A tryptophan in a loop, the only one at the site, lay among aromatic, aliphatic and charged side chains on the target, a lipid/polyisoprenoid-binding YceI-like domain-containing protein from Acetobacteraceae. The binder was a nanobody of 125 residues. Nothing was tested at the bench, so all structures and effects on binding here are predictions.

Target sequence: MRFSLRSVFTAIALSCSVPAVASAQVVTDASQIQPGYYRVEPQHTQVSFTVLHFGFSVFEGLFSGASGVLRLDPRQPEASSLSVSVPVSSVLTTNSKLMEELKGSEWLAAGQFPKAEFVSVSVKQTGPNDALVSGNLTLHGITHPETLRVHFLGAGVNMLDKKYTVGFDATATIRRSDFGVRMFIPYVSDEVELRIAAAFERQDVAVPAGSDDR

Starting nanobody: QVQLVETGGGLVQAGGSLRLSCAASGRTFSDFTIAWFRQAPGTEREFVALIFWDGNTFYADSVKGRFVISRDNDKNMAYLQMNSLKSEDTAIYYCGASVDPDLFFIYLGGNISYWGQGTQVTVSS

The two are predicted to dock like this:
């Protein structure tokens, strides 16, 4: 019994009426990501944080509403760059009173320092889908170097809005004392564990319908 | 039911010292975290210091190195020794007691179960 690979390829070539199979073309190999400029997709971008309470209780919160840009070059990953901003007022916890305290002057002081910002300095590929992104985090009015451990999840066309989208997760450990946020150290841990889910949408620079030259 | 009574407030010159006392009645002090708060006119109540049941302490940055909180569980007393007083230390000082397991809420007195009536401290300069 002979199955010829030619017959499979011919059948694929003759199926020009096949529905868009872009949904079956989710790329999970970072070398196959489309290069270019990307903007944060805020509905699928969240920053969660955990601290240790008294050494035995984990407390968790979340930030949302991120904005920013990613320049991505999968053939030269080290040439990639990231600039992201997160409103501090977006903080969510399981307790609304705690949400207000975290925005207060003894914690994050959102009225004085409304945004957390990260600007990359270097990208180092550590595996086929993995990188270390070193950069400067500004939080509570203080800028301190931090490193993200980034993992590529996948890329493809979002079937609902037809935008090419890339997804990552990332982790970091920061010390809030490096940012002047010292309330209740060490009883509420100095170390803050970050888990980041991030989505970015590719920008179409080839069709600048809203050109500034008009 | 626990009642807390603060004593030891008064008028003092800048650079001087005062010792506040917090007396509890009803239930033993040994079960509580004891905290001091203060409120100046036109401001929100602010955290000053706390002492856990085991004697460990925590201080607001504005008073660290100048104020010392302590407790005597046998006498149901807590104390706030205030040294090197400044005009900005002028406030009504409140003692509070909590058994709540969550440290996050104690900052604004959210988990304080019992409050004293307060004692005035006035620092003249």
């Amino acid at each position: 019994m002979r199955f010829s690979l030619r017959s499979v390829f011919t059948a694929i070539a003759l199926s020009c009426s096949v529905p868009a199979v872009a949904s079956a073309q989710v790329v999970t190999d970072a070398s196959q990501i489309q290069p270019g400029y990307y903007r944060v997709e805020p509905q699928h971008t969240q920053v969660s944080f955990t601290v240790l309470h008294f050494g035995f209780s984990v407390f968790e919160g979340l930030f949302s509403g991120a904005s920013g840009v990613l320049r991505l070059d999968p053939r030269q990953p080290e040439a990639s760059s990231l600039s992201v901003s997160v409103p501090v007022s977006s903080v969510l916890t399981t307790n609304s009173k705690l949400m207000e305290e975290l925005k207060g002057s003894e914690w994050l002081a959102a009225g004085q320092f409304p945004k957390a910002e990260f600007v990359s300095v270097s990208v180092k590929q550590t595996g086929p889908n993995d990188a270390l992104v070193s950069g400067n985090l500004t939080l509570h009015g203080i800028t301190h170097p931090e490193t993200l451990r980034v993992h590529f999840l996948g890329a493809g066309v979002n079937m609902l809005d037809k935008k090419y989208t890339v997804g990552f997760d990332a982790t970091a450990t920061i010390r809030r004392s490096d940012f002047g946020v010292r309330m209740f150290i060490p009883y509420v841990s100095d170390e803050v564990e970050l888990r980041i889910a991030a989505a970015f949408e590719r920008q179409d620079v080839a069709v600048p319908a809203g050109s500034d030259d008009r | 039911q626990v009642q807390l009574v603060e004593t030891g407030g008064g008028l003092v010159q800048a650079g001087g010292s005062l010792r506040l006392s917090c007396a509890a009645s009803g239930r033993t002090f040994s079960d509580f975290t004891i905290a001091w708060f203060r409120q100046a006119p036109g401001t929100e109540r602010e955290f000053v210091a706390l002492i856990f049941w085991d004697g460990n302490t925590f201080y607001a940055d504005s008073v660290k190195g100048r104020f010392v909180i302590s407790r005597d569980n046998d006498k149901n007393m807590a104390y706030l020794q205030m040294n090197s007083l400044k005009s900005e230390d002028t406030a009504i000082y409140y003692c509070g007691a909590s058994v709540d397991p969550d440290l996050f809420f104690i900052y604004l007195g959210g988990n304080i179960s019992y409050w004293g009536q307060g004692t005035q401290v006035t620092v003249s300069s």

Residues are numbered sequentially along each chain, without an antibody numbering scheme. Every edit was made in the binder, and each variant was compared with the reference, the best design up to that point.

At the start, the binder's CDR2 lay against target F54, M183, F184 and Y187. From CDR3, F104 reached the tryptophan, target W107, along with target H53, F59, L98 and V188.

## Variant 1: F52M+T57S

The predicted effect of F52M+T57S on binding was highly favorable. In CDR2, flexible M52 kept the phenylalanine's contacts with target F54 and Y187, while S57 gave up a faint touch on Y187. The pose shifted: binder D54 gained a hydrogen bond to target Y187, and binder E44 a salt bridge with target K97. That resettling may explain the gain, though neither edit could be credited alone. Both were carried forward.

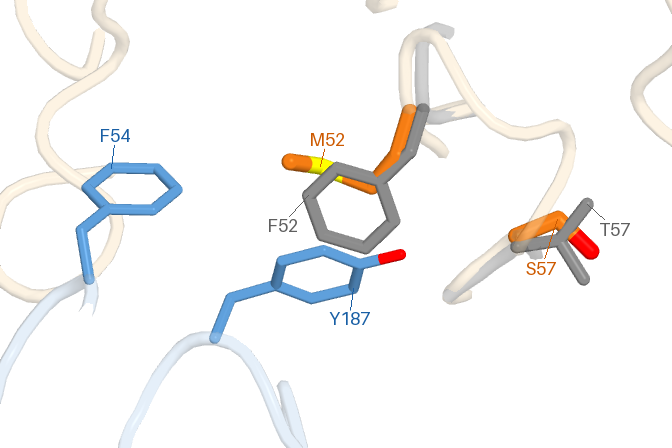
F52M+T57S near target F54 and Y187, with the old binder laid onto the new pose, old side chains gray, new ones orange and target residues blue. The close-ups each come from a single predicted structure, whose polar contacts are dashed; the text counts only contacts that most of the models share.

## Variant 2: F105L

Predicted affinity for the target improved after F105L. The CDR3 phenylalanine had rested against target N95 and L98, whereas leucine only grazed N95. Binder F104 gained contact with target W107 and binder Y107 hydrogen-bonded to it, although the E44 salt bridge was among the contacts lost. The smaller side chain may have let its neighbors settle closer. F105L joined the reference.

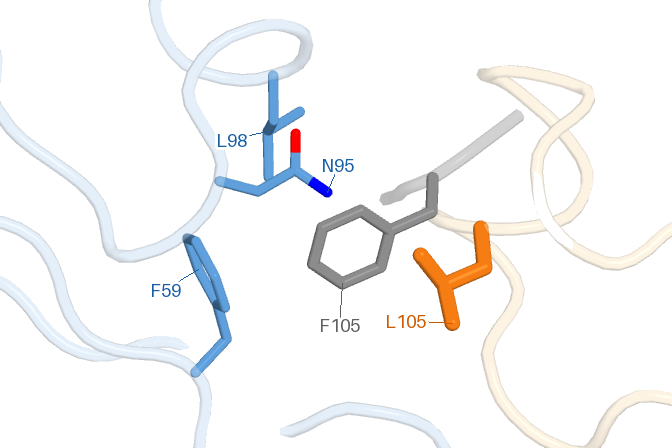
F105L beside target F59, N95 and L98.

## Variant 3: F104Y+N111E

Versus the reference, F104Y+N111E was predicted to be a far weaker binder. Y104 lost target F59 and V188 while picking up F184, and E111, also in CDR3, only brushed target K97. Binder Y107 lost its hydrogen bonds to target E101 and W107. A hydroxyl among mostly nonpolar residues was a plausible cause, but this pair could not separate the edits.

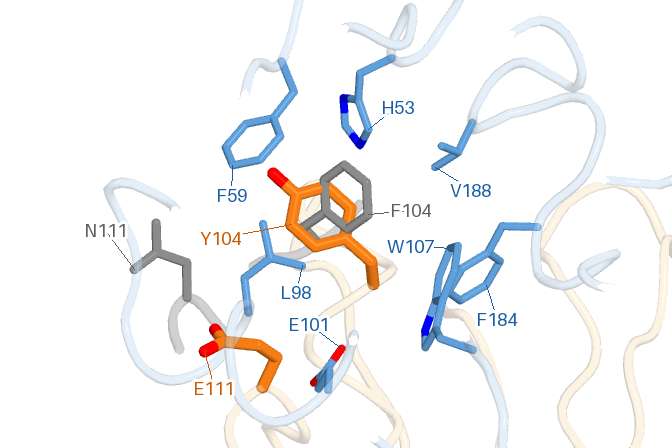
F104Y+N111E with target H53, F59, L98, W107 and V188.

## Variant 4: P101L+L108Y

Modelled in complex with the target, P101L+L108Y appeared to bind more weakly. Both edits lay in CDR3. L101, like the proline, only skimmed target H53 and F54. L108 had lain against target K97 and L98, but tyrosine kept only K97, and binder Y107 lost its hydrogen bond to target E101. Either a poorly fitting ring or a loop loosened by losing proline could have been responsible.

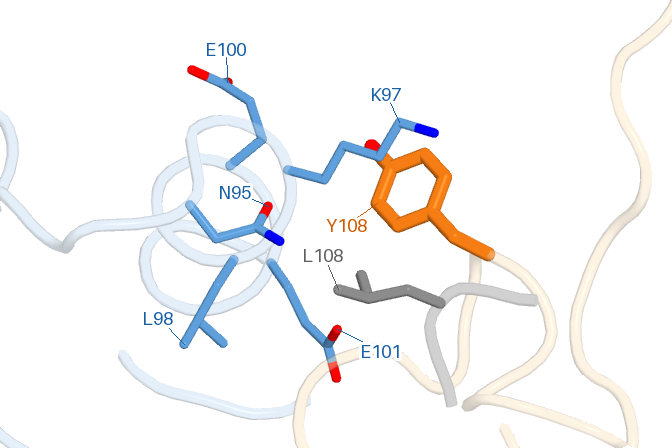
L108Y near target K97, L98 and E101.

## Variant 5: M52W+Y107I

The computed effect of M52W+Y107I on binding was severely detrimental. The variant could not be placed reliably on the target, so its contacts were unknown. In the reference, M52 had met target F54 and Y187, while Y107 had hydrogen-bonded to target E101 and W107 and leaned on F184. Isoleucine cannot make those side-chain bonds, and tryptophan may have crowded CDR2.

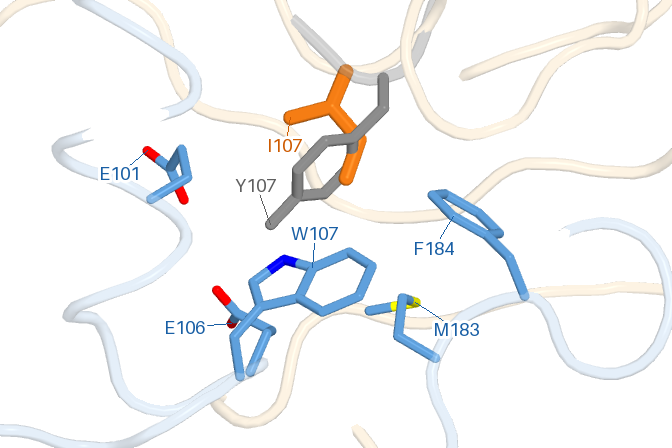
Y107I, laid onto the earlier design's pose, with target E101, W107 and F184.

## Variant 6: F104Y

Expected affinity fell sharply after F104Y alone. Tyrosine retained target H53 and L98 but lost F59, W107 and V188, and binder Y107 again lost its hydrogen bonds. One added hydroxyl was thus enough for a large predicted loss without N111E. Burying a polar group without a partner is costly, and this cluster probably offered it neither a partner nor room.

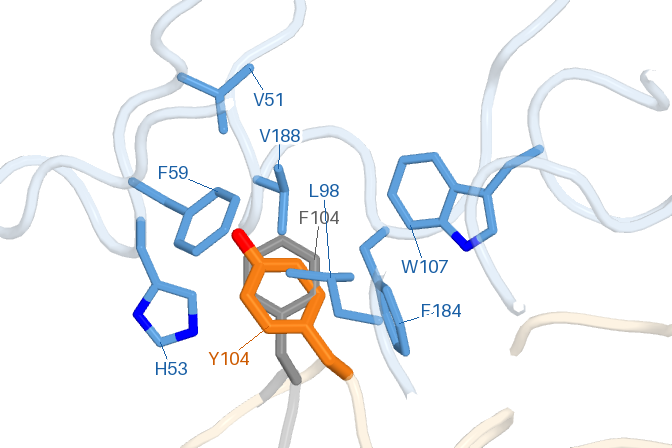
F104Y among target H53, F59, L98, W107 and V188.

## Variant 7: M52I+F58W

Against the reference, M52I+F58W was probably the weaker binder in the model. I52 kept target Y187 but lost F54. W58, also in CDR2, kept target M183, F184 and Y187 but lost I185. Both replacements were hydrophobic, which suggested that shape mattered too: isoleucine branches close to the backbone, and tryptophan is broader than phenylalanine. Their separate effects remained unknown.

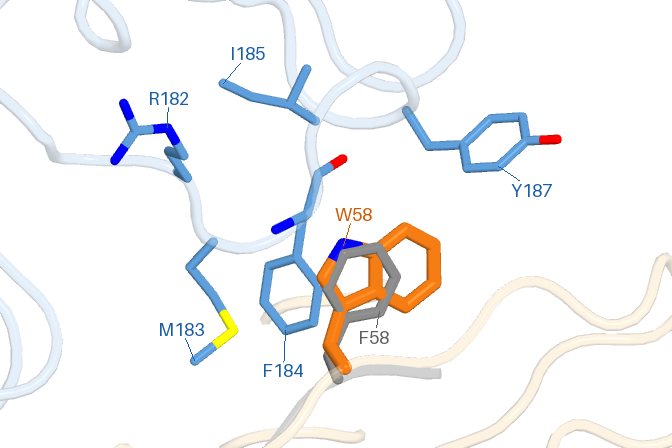
F58W against target M183, F184, I185 and Y187.

## Variant 8: G110D

The modelled G110D complex pointed to stronger binding. The CDR3 glycine had made no lasting contact, whereas aspartate formed a salt bridge with K97 on a target helix. With no other contacts changing, the likely explanation was an added charge pair that left the hydrophobic contacts intact. G110D was carried forward, joining F52M, T57S and F105L.

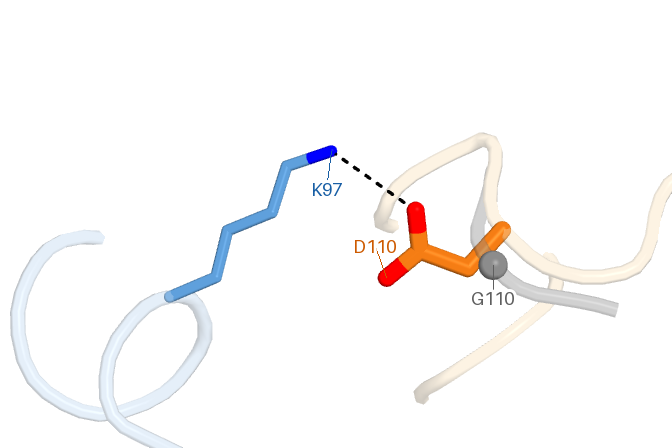
G110D next to target K97.

## Variant 9: D102Q+I112Y

The effect of D102Q+I112Y on binding was predicted to be very unfavorable. No dependable pose emerged. In the reference, D102 had only grazed target H53, and I112 had made no persistent contact, so lost interactions offered little explanation. These positions may instead have helped to shape CDR3.

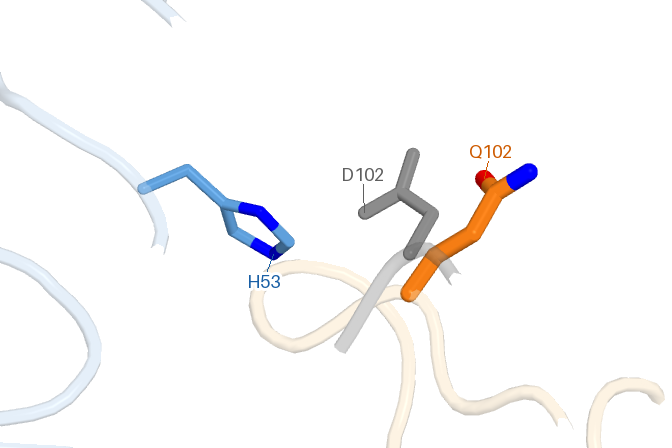
D102Q near target H53.

## Variant 10: D102E

Computed affinity was greatly reduced after D102E. Glutamate kept the negative charge and the faint contact with target H53, but binder Y107 no longer rested against target W107. That small change hardly accounted for so large a loss. Aspartate's shorter reach may have mattered for the conformation of the loop.

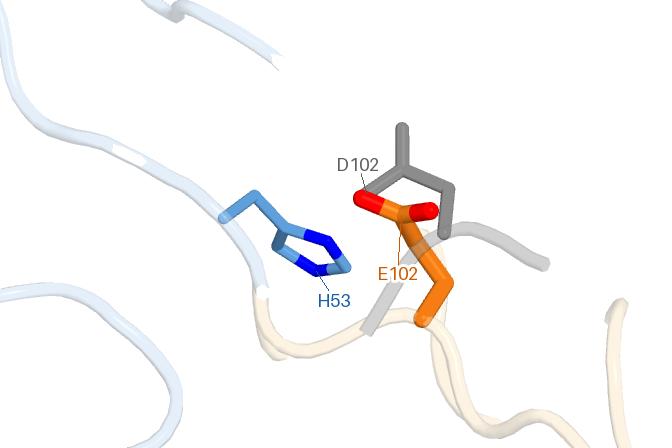
D102E near target H53.

## Variant 11: I112Y

Compared with the reference, I112Y was expected to bind far more weakly. Neither side chain held a contact with the target. Elsewhere, binder D61 lost its hold on target E106 and binder L108 left target L98, while some other contacts formed. The effect was presumably indirect, perhaps a bulky ring displacing CDR3. This edit alone was enough for a loss in the same range as variant 9.

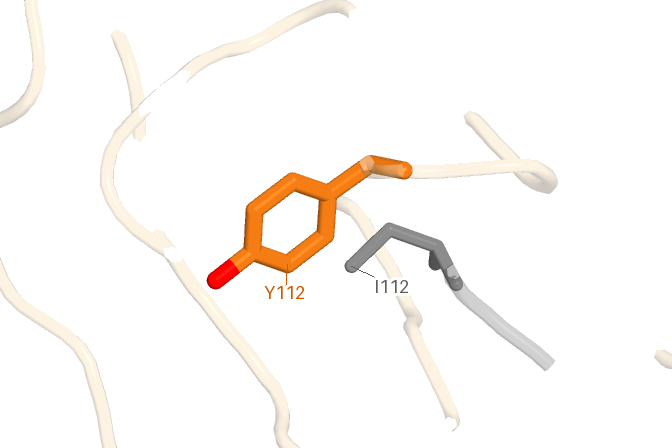
I112Y, with no target residue close enough to be drawn.

## Variant 12: P101R

In its modelled complex, P101R seemed a much weaker binder. Arginine, like proline, made only glancing contact with target H53 and F54. Binder L103 gained contacts with target F54 and Y187, but framework residue D61 came close to the like-charged target E106. That repulsion and the loss of proline's backbone restraint may both have contributed.

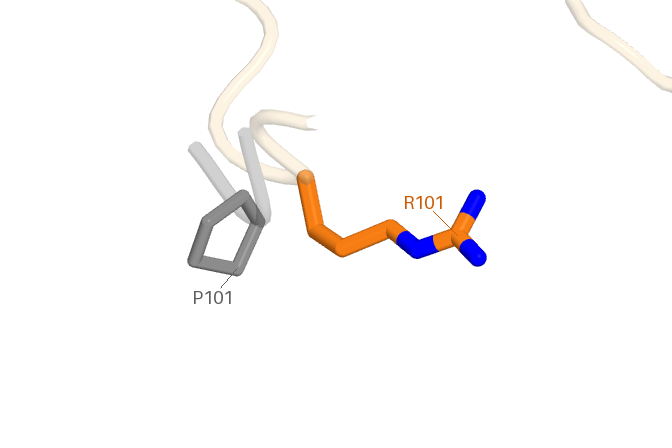
P101R, with no target residue near enough to be shown.

## Variant 13: F58I

The modelled effect of F58I on binding was detrimental. Isoleucine stayed against target F184 and Y187 but no longer reached M183. Binder D54 lost its hydrogen bond to target Y187, and binder D61 again approached target E106. A flat phenyl ring probably covered this stretch of target loop better than a smaller, branched chain.

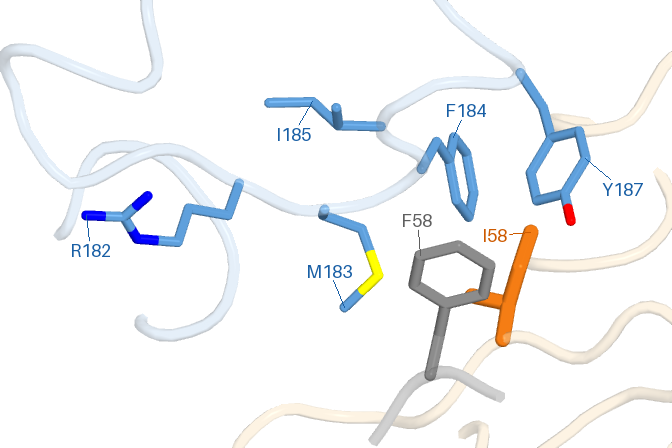
F58I facing target M183, F184 and Y187.

## Variant 14: F58W+F104W

Predicted affinity declined after F58W+F104W. W58 met the same target residues as the phenylalanine had. W104 kept target L98, W107 and V188 but lost H53 and F59, and binder D61 sat near target E106. The larger ring at 104 may have fitted its cluster less well, but both variants containing F58W fared worse, so the loss could not be assigned to one edit.

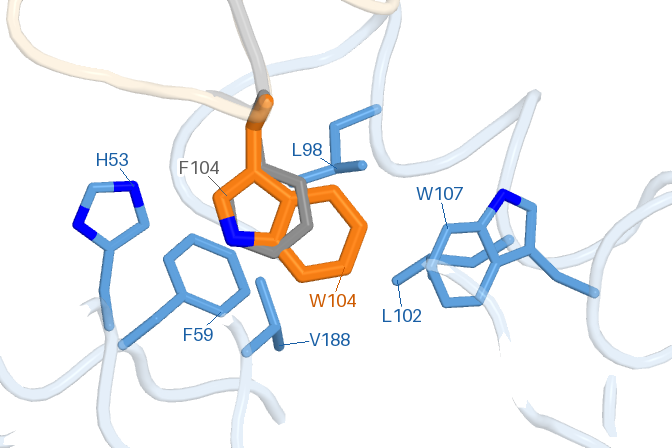
F104W among target H53, F59, L98, W107 and V188.

## Variant 15: D102Q+F104Y

Versus the reference, D102Q+F104Y was computed to be much the weaker binder. Q102 drifted from target H53, and Y104 again kept only target H53 and L98. Binder L103 lost its backbone hydrogen bond to target H53, and binder Y107 its bond to target E101. Since F104Y had already been very damaging alone, this said little about D102Q.

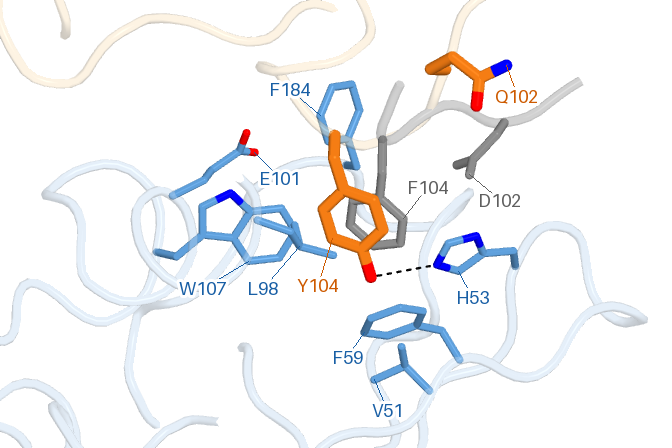
D102Q+F104Y with target H53, F59, L98 and W107.

## Variant 16: P101R+N111E

Modelled with the target, P101R+N111E was seemingly a weaker binder. R101 made a backbone hydrogen bond to target H53, E111 found no stable partner, and binder D61 again lay near target E106. The loss was milder than with P101R alone, so N111E may have offset part of it, although its contacts did not show how.

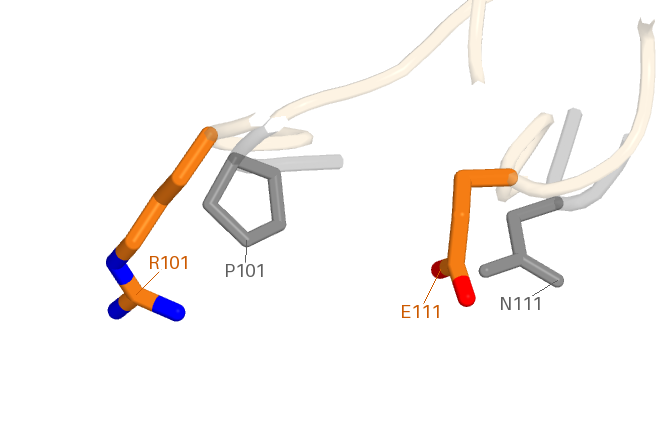
P101R+N111E, with no target residue within drawing range.

The best design overall was variant 8, carrying F52M+T57S+F105L+G110D. It was predicted to bind far better than the starting nanobody, with a confidently modelled interface.

Final nanobody: QVQLVETGGGLVQAGGSLRLSCAASGRTFSDFTIAWFRQAPGTEREFVALIMWDGNSFYADSVKGRFVISRDNDKNMAYLQMNSLKSEDTAIYYCGASVDPDLFLIYLGDNISYWGQGTQVTVSS

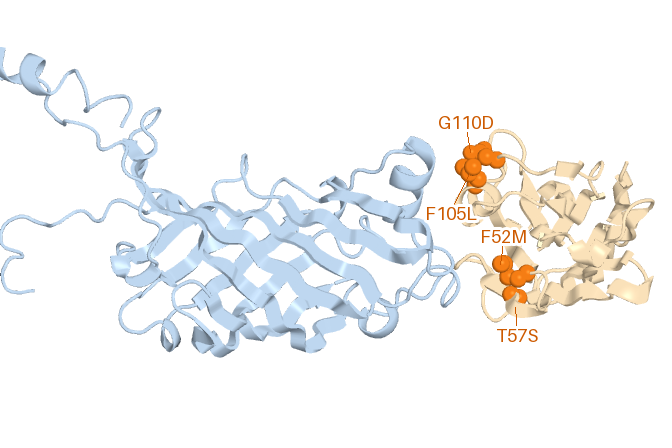
The whole final complex, with the target pale blue, the binder pale orange and side chains that differ from the start as orange spheres.

Against this target, the predictions favored a phenylalanine at binder position 104, set among target H53, F59, L98, W107 and V188. Beside it, they favored binder Y107, hydrogen-bonded to target E101 and W107, and leucines at binder positions 105 and 108, though the evidence for 107 and 108 came from paired edits. An aspartate at binder position 110 supplied a countercharge for target K97.

The other main patch was the target loop bearing M183, F184 and Y187. Here the favored binder offered a phenyl ring at 58 and a flexible methionine at 52, introduced together with S57, while its D54 and N56 hydrogen-bonded to target Y187.

The predictions argued against a hydroxyl at binder position 104, a smaller branched chain at 58, and possibly tryptophan at 52, 58 or 104 and a pose that brought binder D61 too near the charge of target E106. They also favored leaving binder P101, D102 and I112 alone: these hardly met the target, yet every variant that changed them was predicted to bind worse.